# Fitting a minibinder to an Algoriphagus universal stress protein

The target, a universal stress protein family member from Algoriphagus: MAKTILIPTDFTVESLNLAKTALENNSNTTEKLRIILVYGQWTSSSITELLFYSKGQILEVLENEEFKCSCKMLLAKYESIIDQMSIDIFSGTNQNAFENYLEGNKVTEAYIPRNYKLKLKNRNSFNLIPFFTKSKTQLFEVNWNTVSLENSENQKNEISSLFFTHGQIAH

The starting binder, 68 residues long: NDPFEDLLMSMTEEEFIRQSNEFLDFLEMLLKRYADEKDSKPYKFFKKVYKKQKKLFKKVLKKKKEKN

The site has two helical stretches of the target, one running from Glu65 to Lys77 and the other from Asn154 to Phe164, along with nearby loops. Binder helix 1 lays Phe4 and Leu8 against target Phe164. Helix 2 spans both stretches with Phe23 and Phe26, while helix 3 brings Phe45 and Phe46 to target Cys69. Below, residues numbered 57 or lower are the binder's, and those from 65 upward are the target's.

Every structure and binding effect here is computed, and nothing has been measured. Each step makes several replacements in the best design so far, initially the starting binder.

## Around target Phe164 and Ser160

Does a variant with L7P, S20F and F23H gain or lose affinity? It is predicted to lose a great deal. Phe23 lies against target Met73, Ser160, Phe163 and Phe164, whereas the more polar His23 keeps only the phenylalanines. Pro7 and Phe20 both settle against Phe164, but the binder shifts and its N-terminus leaves Asn157. Proline may also disturb helix 1.

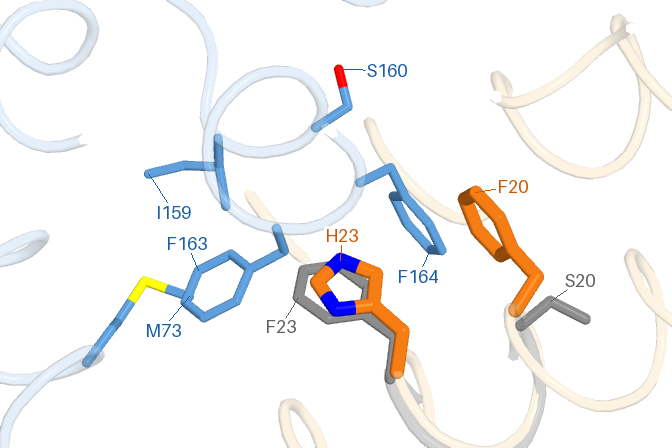
F23H and S20F near target Met73, Phe163 and Phe164, with old side chains gray, new ones orange and target residues blue. Throughout, dashed lines are the polar contacts of just the one model drawn; the discussion ignores those that don't recur across predictions.

What do Q19E, K41A and Q53H do to binding? Predicted binding is essentially unchanged, so the starting design stays. Glu19 and Ala41 keep their predecessors' contacts with target Phe164 and Glu65. His53 gives up the glutamine's hydrogen bonds to Asn157 and Ser160 and rests on Phe164, perhaps an even trade.

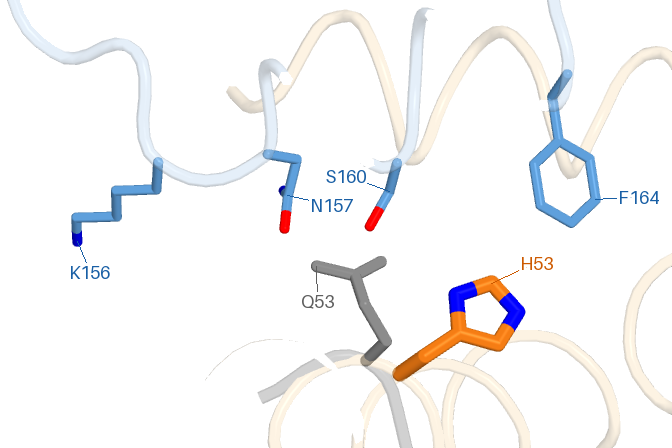
Q53H with target Asn157, Ser160 and Phe164.

Do F4Y, L8W and F57W enhance affinity? No, the computed affinity is diminished. Phe4 nestles among target Asn157, Ser160, Ser161 and Phe164, but Tyr4 moves off to Asn151. Trp8 adds Leu149 to its contact with Phe164, while Trp57 loses Phe164. The binder shifts, suggesting that these larger rings do not fit together in the original arrangement.

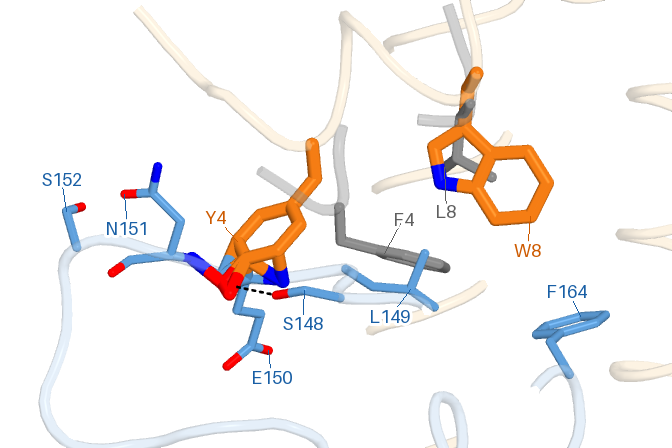
F4Y and L8W near target Leu149, Asn151 and Phe164, with the old binder laid onto the new pose.

Would M29Y, Y34Q and F45L compromise the binder's hold? Probably not: the modelled hold is about the same, and the variant is not adopted. Positions 29 and 34 only graze the target before and after. Leu45 keeps the phenylalanine's contacts with Glu66, Cys69 and Ile159 and adds Glu65, so a ring seems unnecessary here. Elsewhere, Phe23 loses Met73, while Glu22 gains a salt bridge to Lys77.

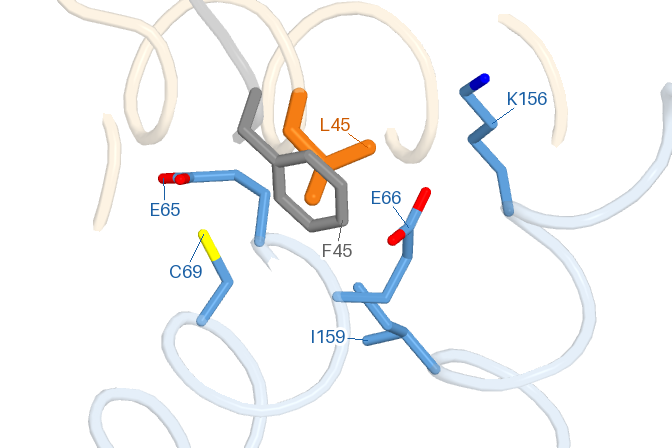
F45L with target Glu65, Glu66, Cys69 and Ile159.

Would you keep or drop Q19Y, K52Y and Q53H? Drop them, since predicted binding suffers. Tyr19 stays on target Phe164, Tyr52 spreads from Lys156 to Asn154 and Asn157, and His53 keeps a hydrogen bond to Ser160 but not Asn157. Meanwhile Phe23 and Leu30 both lose Met73. The added contact at the polar edge may be poor compensation for that nonpolar packing.

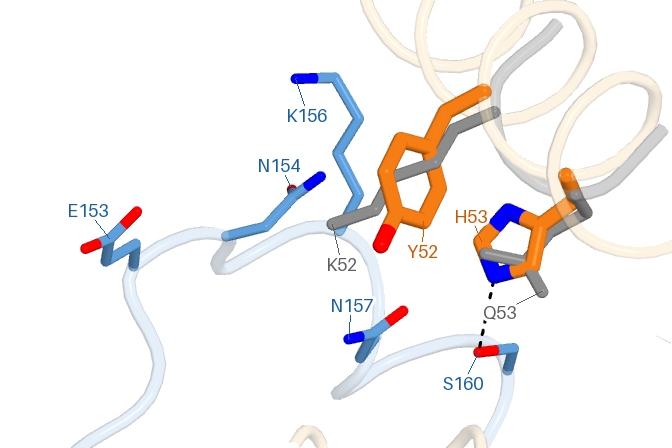
Q53H and K52Y with target Asn154, Lys156, Asn157 and Ser160.

Is there a binding penalty from F4E, Y34R and K41E? Yes, a large one is predicted. Glu4 hydrogen-bonds to target Ser160 but no longer covers Phe164, and it lies against the acidic Glu158. Glu41 withdraws from Glu65, while Arg34 is as marginal as the tyrosine was. Losing a ring and placing acids near acids probably both hurt.

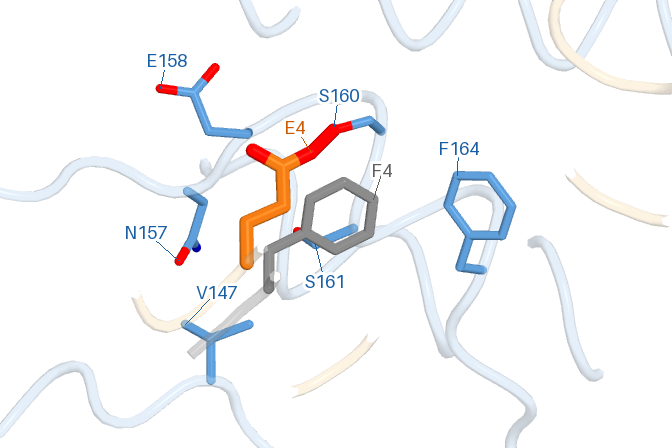
F4E with target Glu158, Ser160 and Phe164.

## Along the target helix bearing Cys69 and Met73

Is affinity gained or lost with E28K, F45I and K52D? The prediction is a gain, and this becomes the best design so far. Ile45 sits on target Glu65 and Cys69, giving up Glu66 and Ile159, and nearby Lys41 forms a salt bridge with Glu65. Position 28 makes no lasting contact either way, and Asp52 loses the lysine's contact with Lys156. A compact residue at 45 and one less positive charge near Lys156 may help, but the effects cannot be separated.

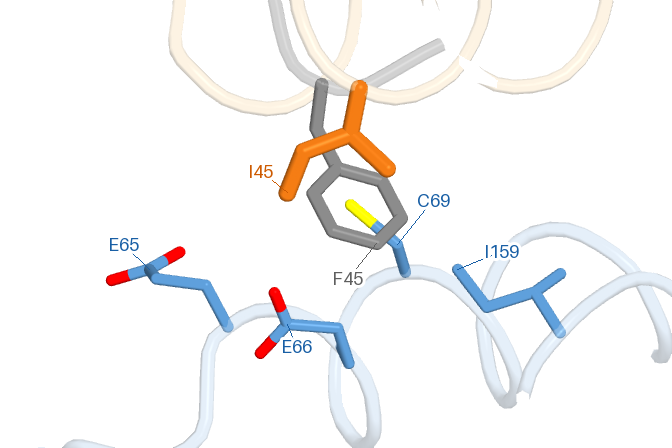
F45I with target Glu65, Glu66, Cys69 and Ile159.

What follows from F4S, F23H and L30I? Computed binding becomes far weaker, and no reliable bound arrangement emerges. Previously Phe4 and Phe23 both covered target Phe164, and Phe23 and Leu30 both touched Met73. The new contacts cannot be read, but making two central positions polar plausibly removes too much hydrophobic surface.

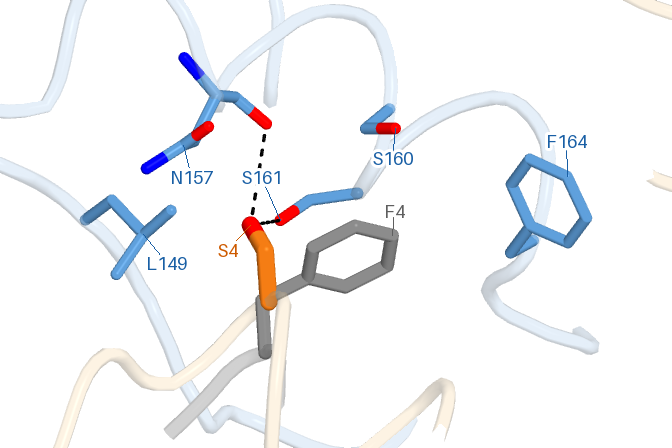
F4S with target Asn157, Ser160, Ser161 and Phe164.

Does the variant with S20P, Y34N and F46N show enhanced affinity? No, its predicted affinity is lower. Phe46 covers target Cys69 and Met73, but Asn46 reaches only Met73, and an amide is a poor partner for these nonpolar side chains. Asn34 loses a glancing contact with Lys72. Pro20 moves onto Phe164, though it may strain helix 2.

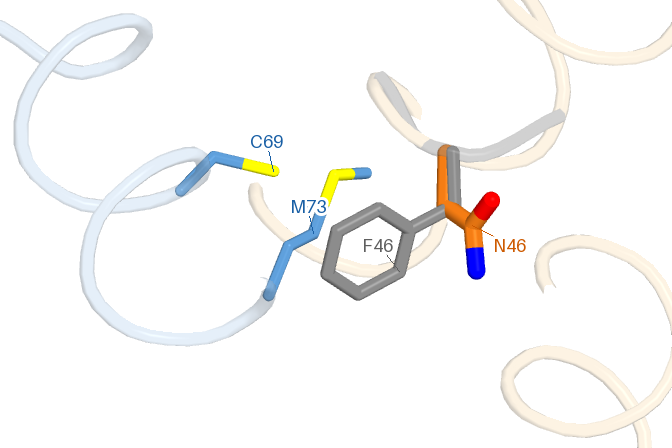
F46N with target Cys69 and Met73.

Are Q19L, F23G and M29D likely to compromise the hold? Yes, severely, according to the prediction. Glycine has no side chain, so all of Phe23's packing between the two target helices disappears. Leu19 still touches Phe164 but cannot make the hydrogen bond to His166 that Gln19 makes in the best design so far. Asp29 loses a light touch on Ala76. The gap at 23 is the likeliest cause.

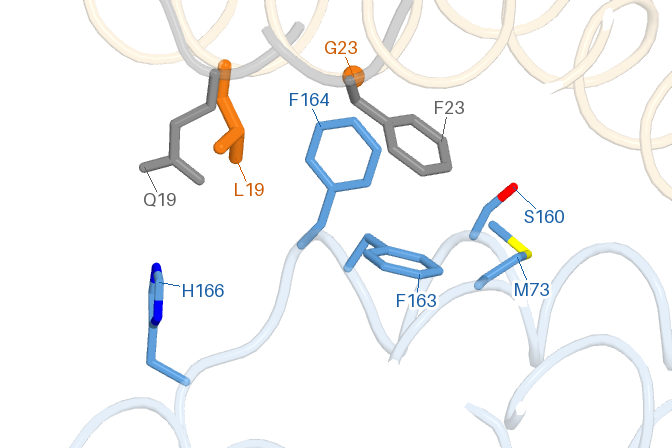
F23G and Q19L with target Met73, Phe163, Phe164 and His166.

Should L8H, R33Y and I45E be kept or dropped? They should be dropped, as modelled binding falls sharply. His8 loses the leucine's contact with target Phe164, and Tyr33 cannot replace the arginine's salt bridge to Glu79. Glu45 still touches Cys69 but brings its negative charge close to Glu66. The binder shifts, and any of these changes could contribute.

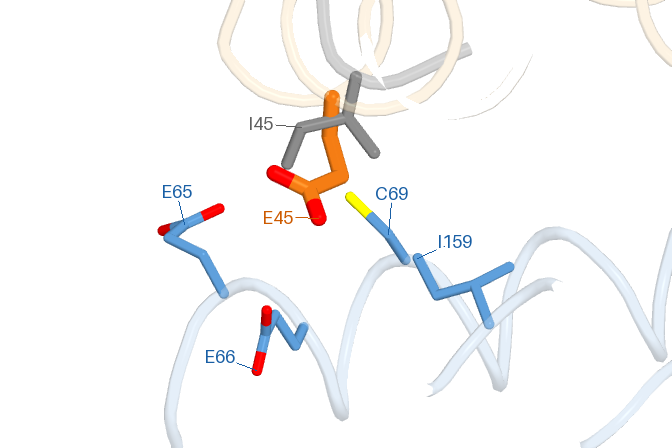
I45E with target Glu65, Glu66, Cys69 and Ile159.

## The target surface from Asn157 to His166

Do D2E, L8Y and F23Y carry a penalty? They carry a heavy predicted one. Tyr23 gains a hydrogen bond to target Ser160 but loses Met73. The longer Glu2 no longer hydrogen-bonds to Asn157, and although Tyr8 stays on Phe164, Phe4 and Met11 come away from it. The added hydroxyl and bulk may disrupt a close-fitting cluster.

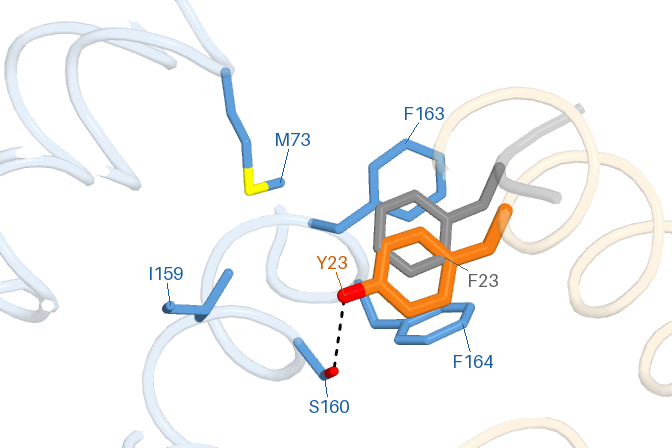
F23Y with target Met73, Ser160, Phe163 and Phe164.

Does the binder gain or lose affinity with F4Y, E22Q and P42I? It loses affinity in the prediction. Tyr4 keeps the phenylalanine's partners this time, Ile42 keeps the proline's contacts with target Cys69 and Lys72, and Gln22 merely brushes Phe163. These contacts do not explain the loss. Farther away, Gln19, Lys41 and Gln53 lose polar links to His166, Glu65 and Ser160, respectively.

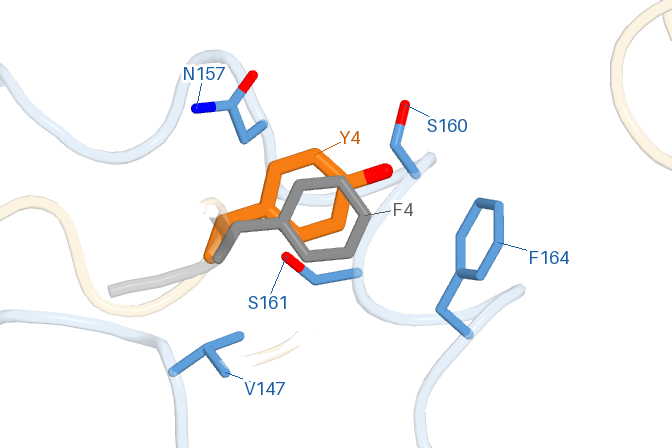
F4Y with target Asn157, Ser160, Ser161 and Phe164.

What consequence do F4V, L27R and I45Y have? Predicted binding is much weaker, and the complex is too uncertain for its contacts to be read. Valine may be too short to fill Phe4's place beside target Phe164. Arg27 puts a charge where leucine bordered Met73, and Tyr45 adds bulk where isoleucine met Glu65 and Cys69.

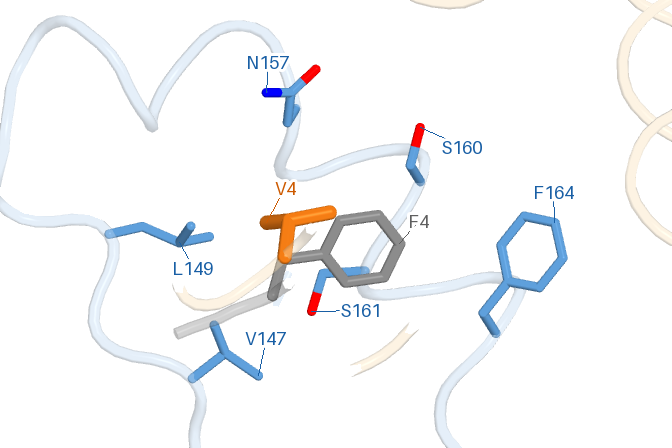
F4V with target Asn157, Ser160, Ser161 and Phe164.

Is affinity enhanced by L7Y, M11L and I45F? No, it is predicted to fall. Tyr7 makes firmer contact with target Phe164 than leucine did, but Leu11 loses the methionine's contact there. Phe45 returns to Glu66, Cys69 and Ile159, and the salt bridge from Lys41 to Glu65 disappears. This fits a preference for isoleucine over phenylalanine at 45, without proving it.

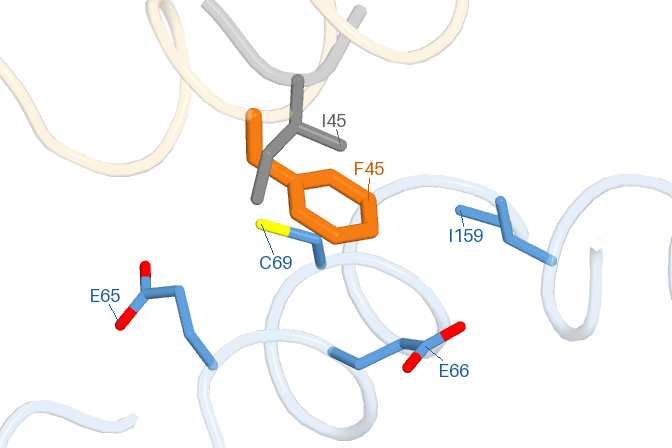
I45F with target Glu65, Glu66, Cys69 and Ile159.

## Target Ala76, Lys77 and the margins of the site

Would Q19E, F26L and V49L compromise the hold? That is unlikely: the predicted hold tightens, making this the best design so far. Leu26 keeps target Met73, Ala76 and Lys77 but gives up Phe163. Leu49 adds Met73 to the valine's contact with Ile159, and Glu19 keeps the hydrogen bond to His166 while packing against it too. Leu27 closes on Met73, and Met29 and Leu30 on Ala76, suggesting that the smaller residue at 26 lets helix 2 sit more snugly. The gain comes despite losing Lys41's salt bridge, and it belongs to the set as a whole.

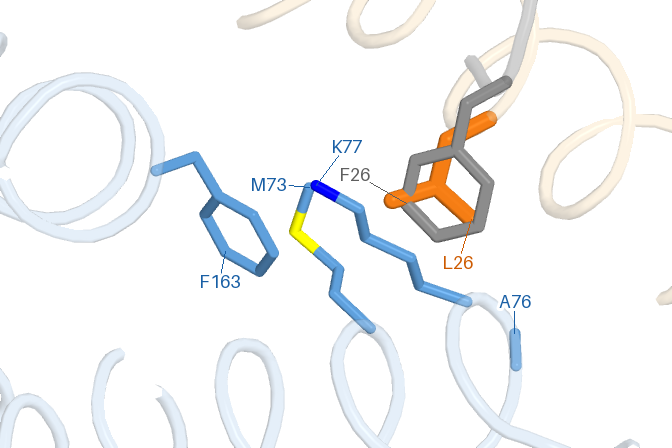
F26L with target Met73, Ala76, Lys77 and Phe163.

Would you keep D2Y, L26W and I45N? No, because computed binding suffers badly. Tyr2 exchanges the hydrogen bond to target Asn157 for contact with Glu153. Trp26 reaches Phe163 but loses Ala76, and polar Asn45 hardly meets Glu65 or Cys69. Glu19 and Leu27 lose contacts too, as might happen if the tryptophan props helix 2 away.

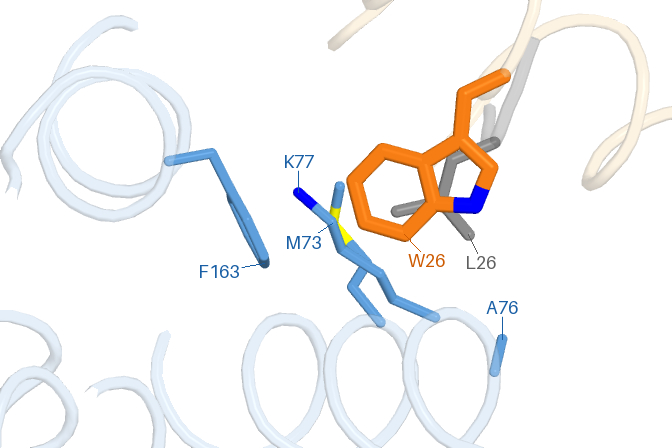
L26W with target Met73, Ala76, Lys77 and Phe163.

Is any penalty attached to L7G, F23L and K41F? Yes, one is predicted. Leu23 retains target Ser160, Phe163 and Phe164 but falls short of Met73. Phe41 touches Glu65 as the lysine did. Gly7 loses Phe164 and may loosen helix 1, since Phe4 also comes away from Asn157, Ser160 and Ser161.

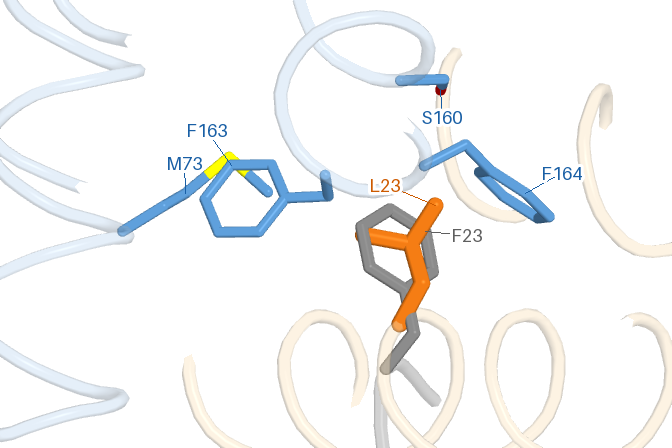
F23L with target Met73, Ser160, Phe163 and Phe164.

Do P3H, M11W and M29W raise or lower affinity? They lower the predicted affinity. His3 leaves the proline's place on target Asn154 and only skims Val147 and Ser148. Trp11 and Trp29 keep the methionines' contacts with Phe164 and Ala76 but may crowd their neighbors: Leu7 loses Phe164, Leu30 loses Ala76, and Arg33 loses its salt bridge to Glu79.

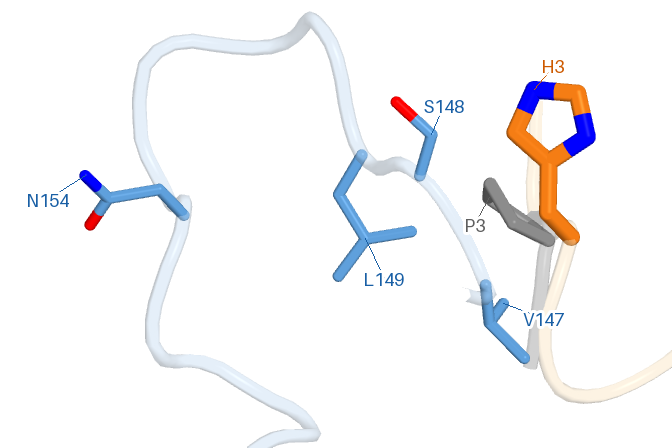
P3H with target Val147, Ser148 and Asn154.

## What this target wants

The best design overall carries E28K, F45I and K52D together with Q19E, F26L and V49L. It is predicted to bind far better than the starting binder, and its interface is modelled with confidence.

Its sequence: NDPFEDLLMSMTEEEFIRESNEFLDLLKMLLKRYADEKDSKPYKIFKKLYKDQKKLFKKVLKKKKEKN

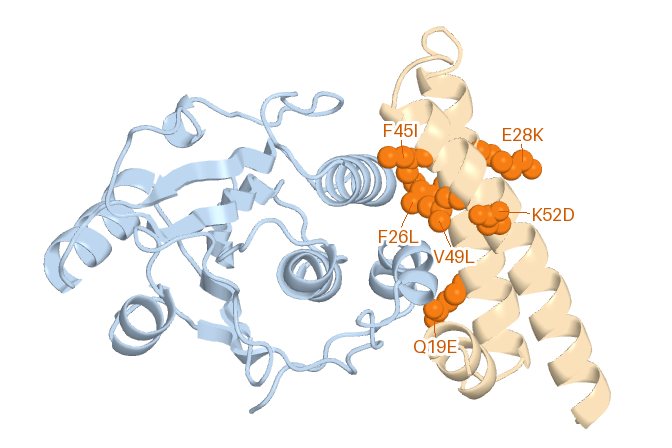
The final complex, with the target pale blue, the binder pale orange and side chains that differ from the start shown as orange spheres.

The predictions favor hydrophobic cover over target Phe164 and Met73, though no replacement was tested alone. Binder Phe4 and Phe23 appear central, since every variant altering either is predicted to bind less well, even with tyrosine. Leu7, Leu8, Met11 and Phe57 complete the cluster around Phe164.

Over Cys69, Met73 and Ala76, the predictions favor Phe46 surrounded by medium-sized aliphatic side chains: leucine at 26, 27, 30 and 49, and isoleucine at 45. At the edges they favor polar partners, with Asp2 and Gln53 at Asn157, Glu19 at His166 and Arg33 at Glu79.

They argue against small or polar residues in the hydrophobic center, acids facing Glu65, Glu66 or Glu158, proline or glycine within the helices, and tryptophans added for extra surface. A new contact seems worthwhile only when the neighboring residues can still sit closely against the target.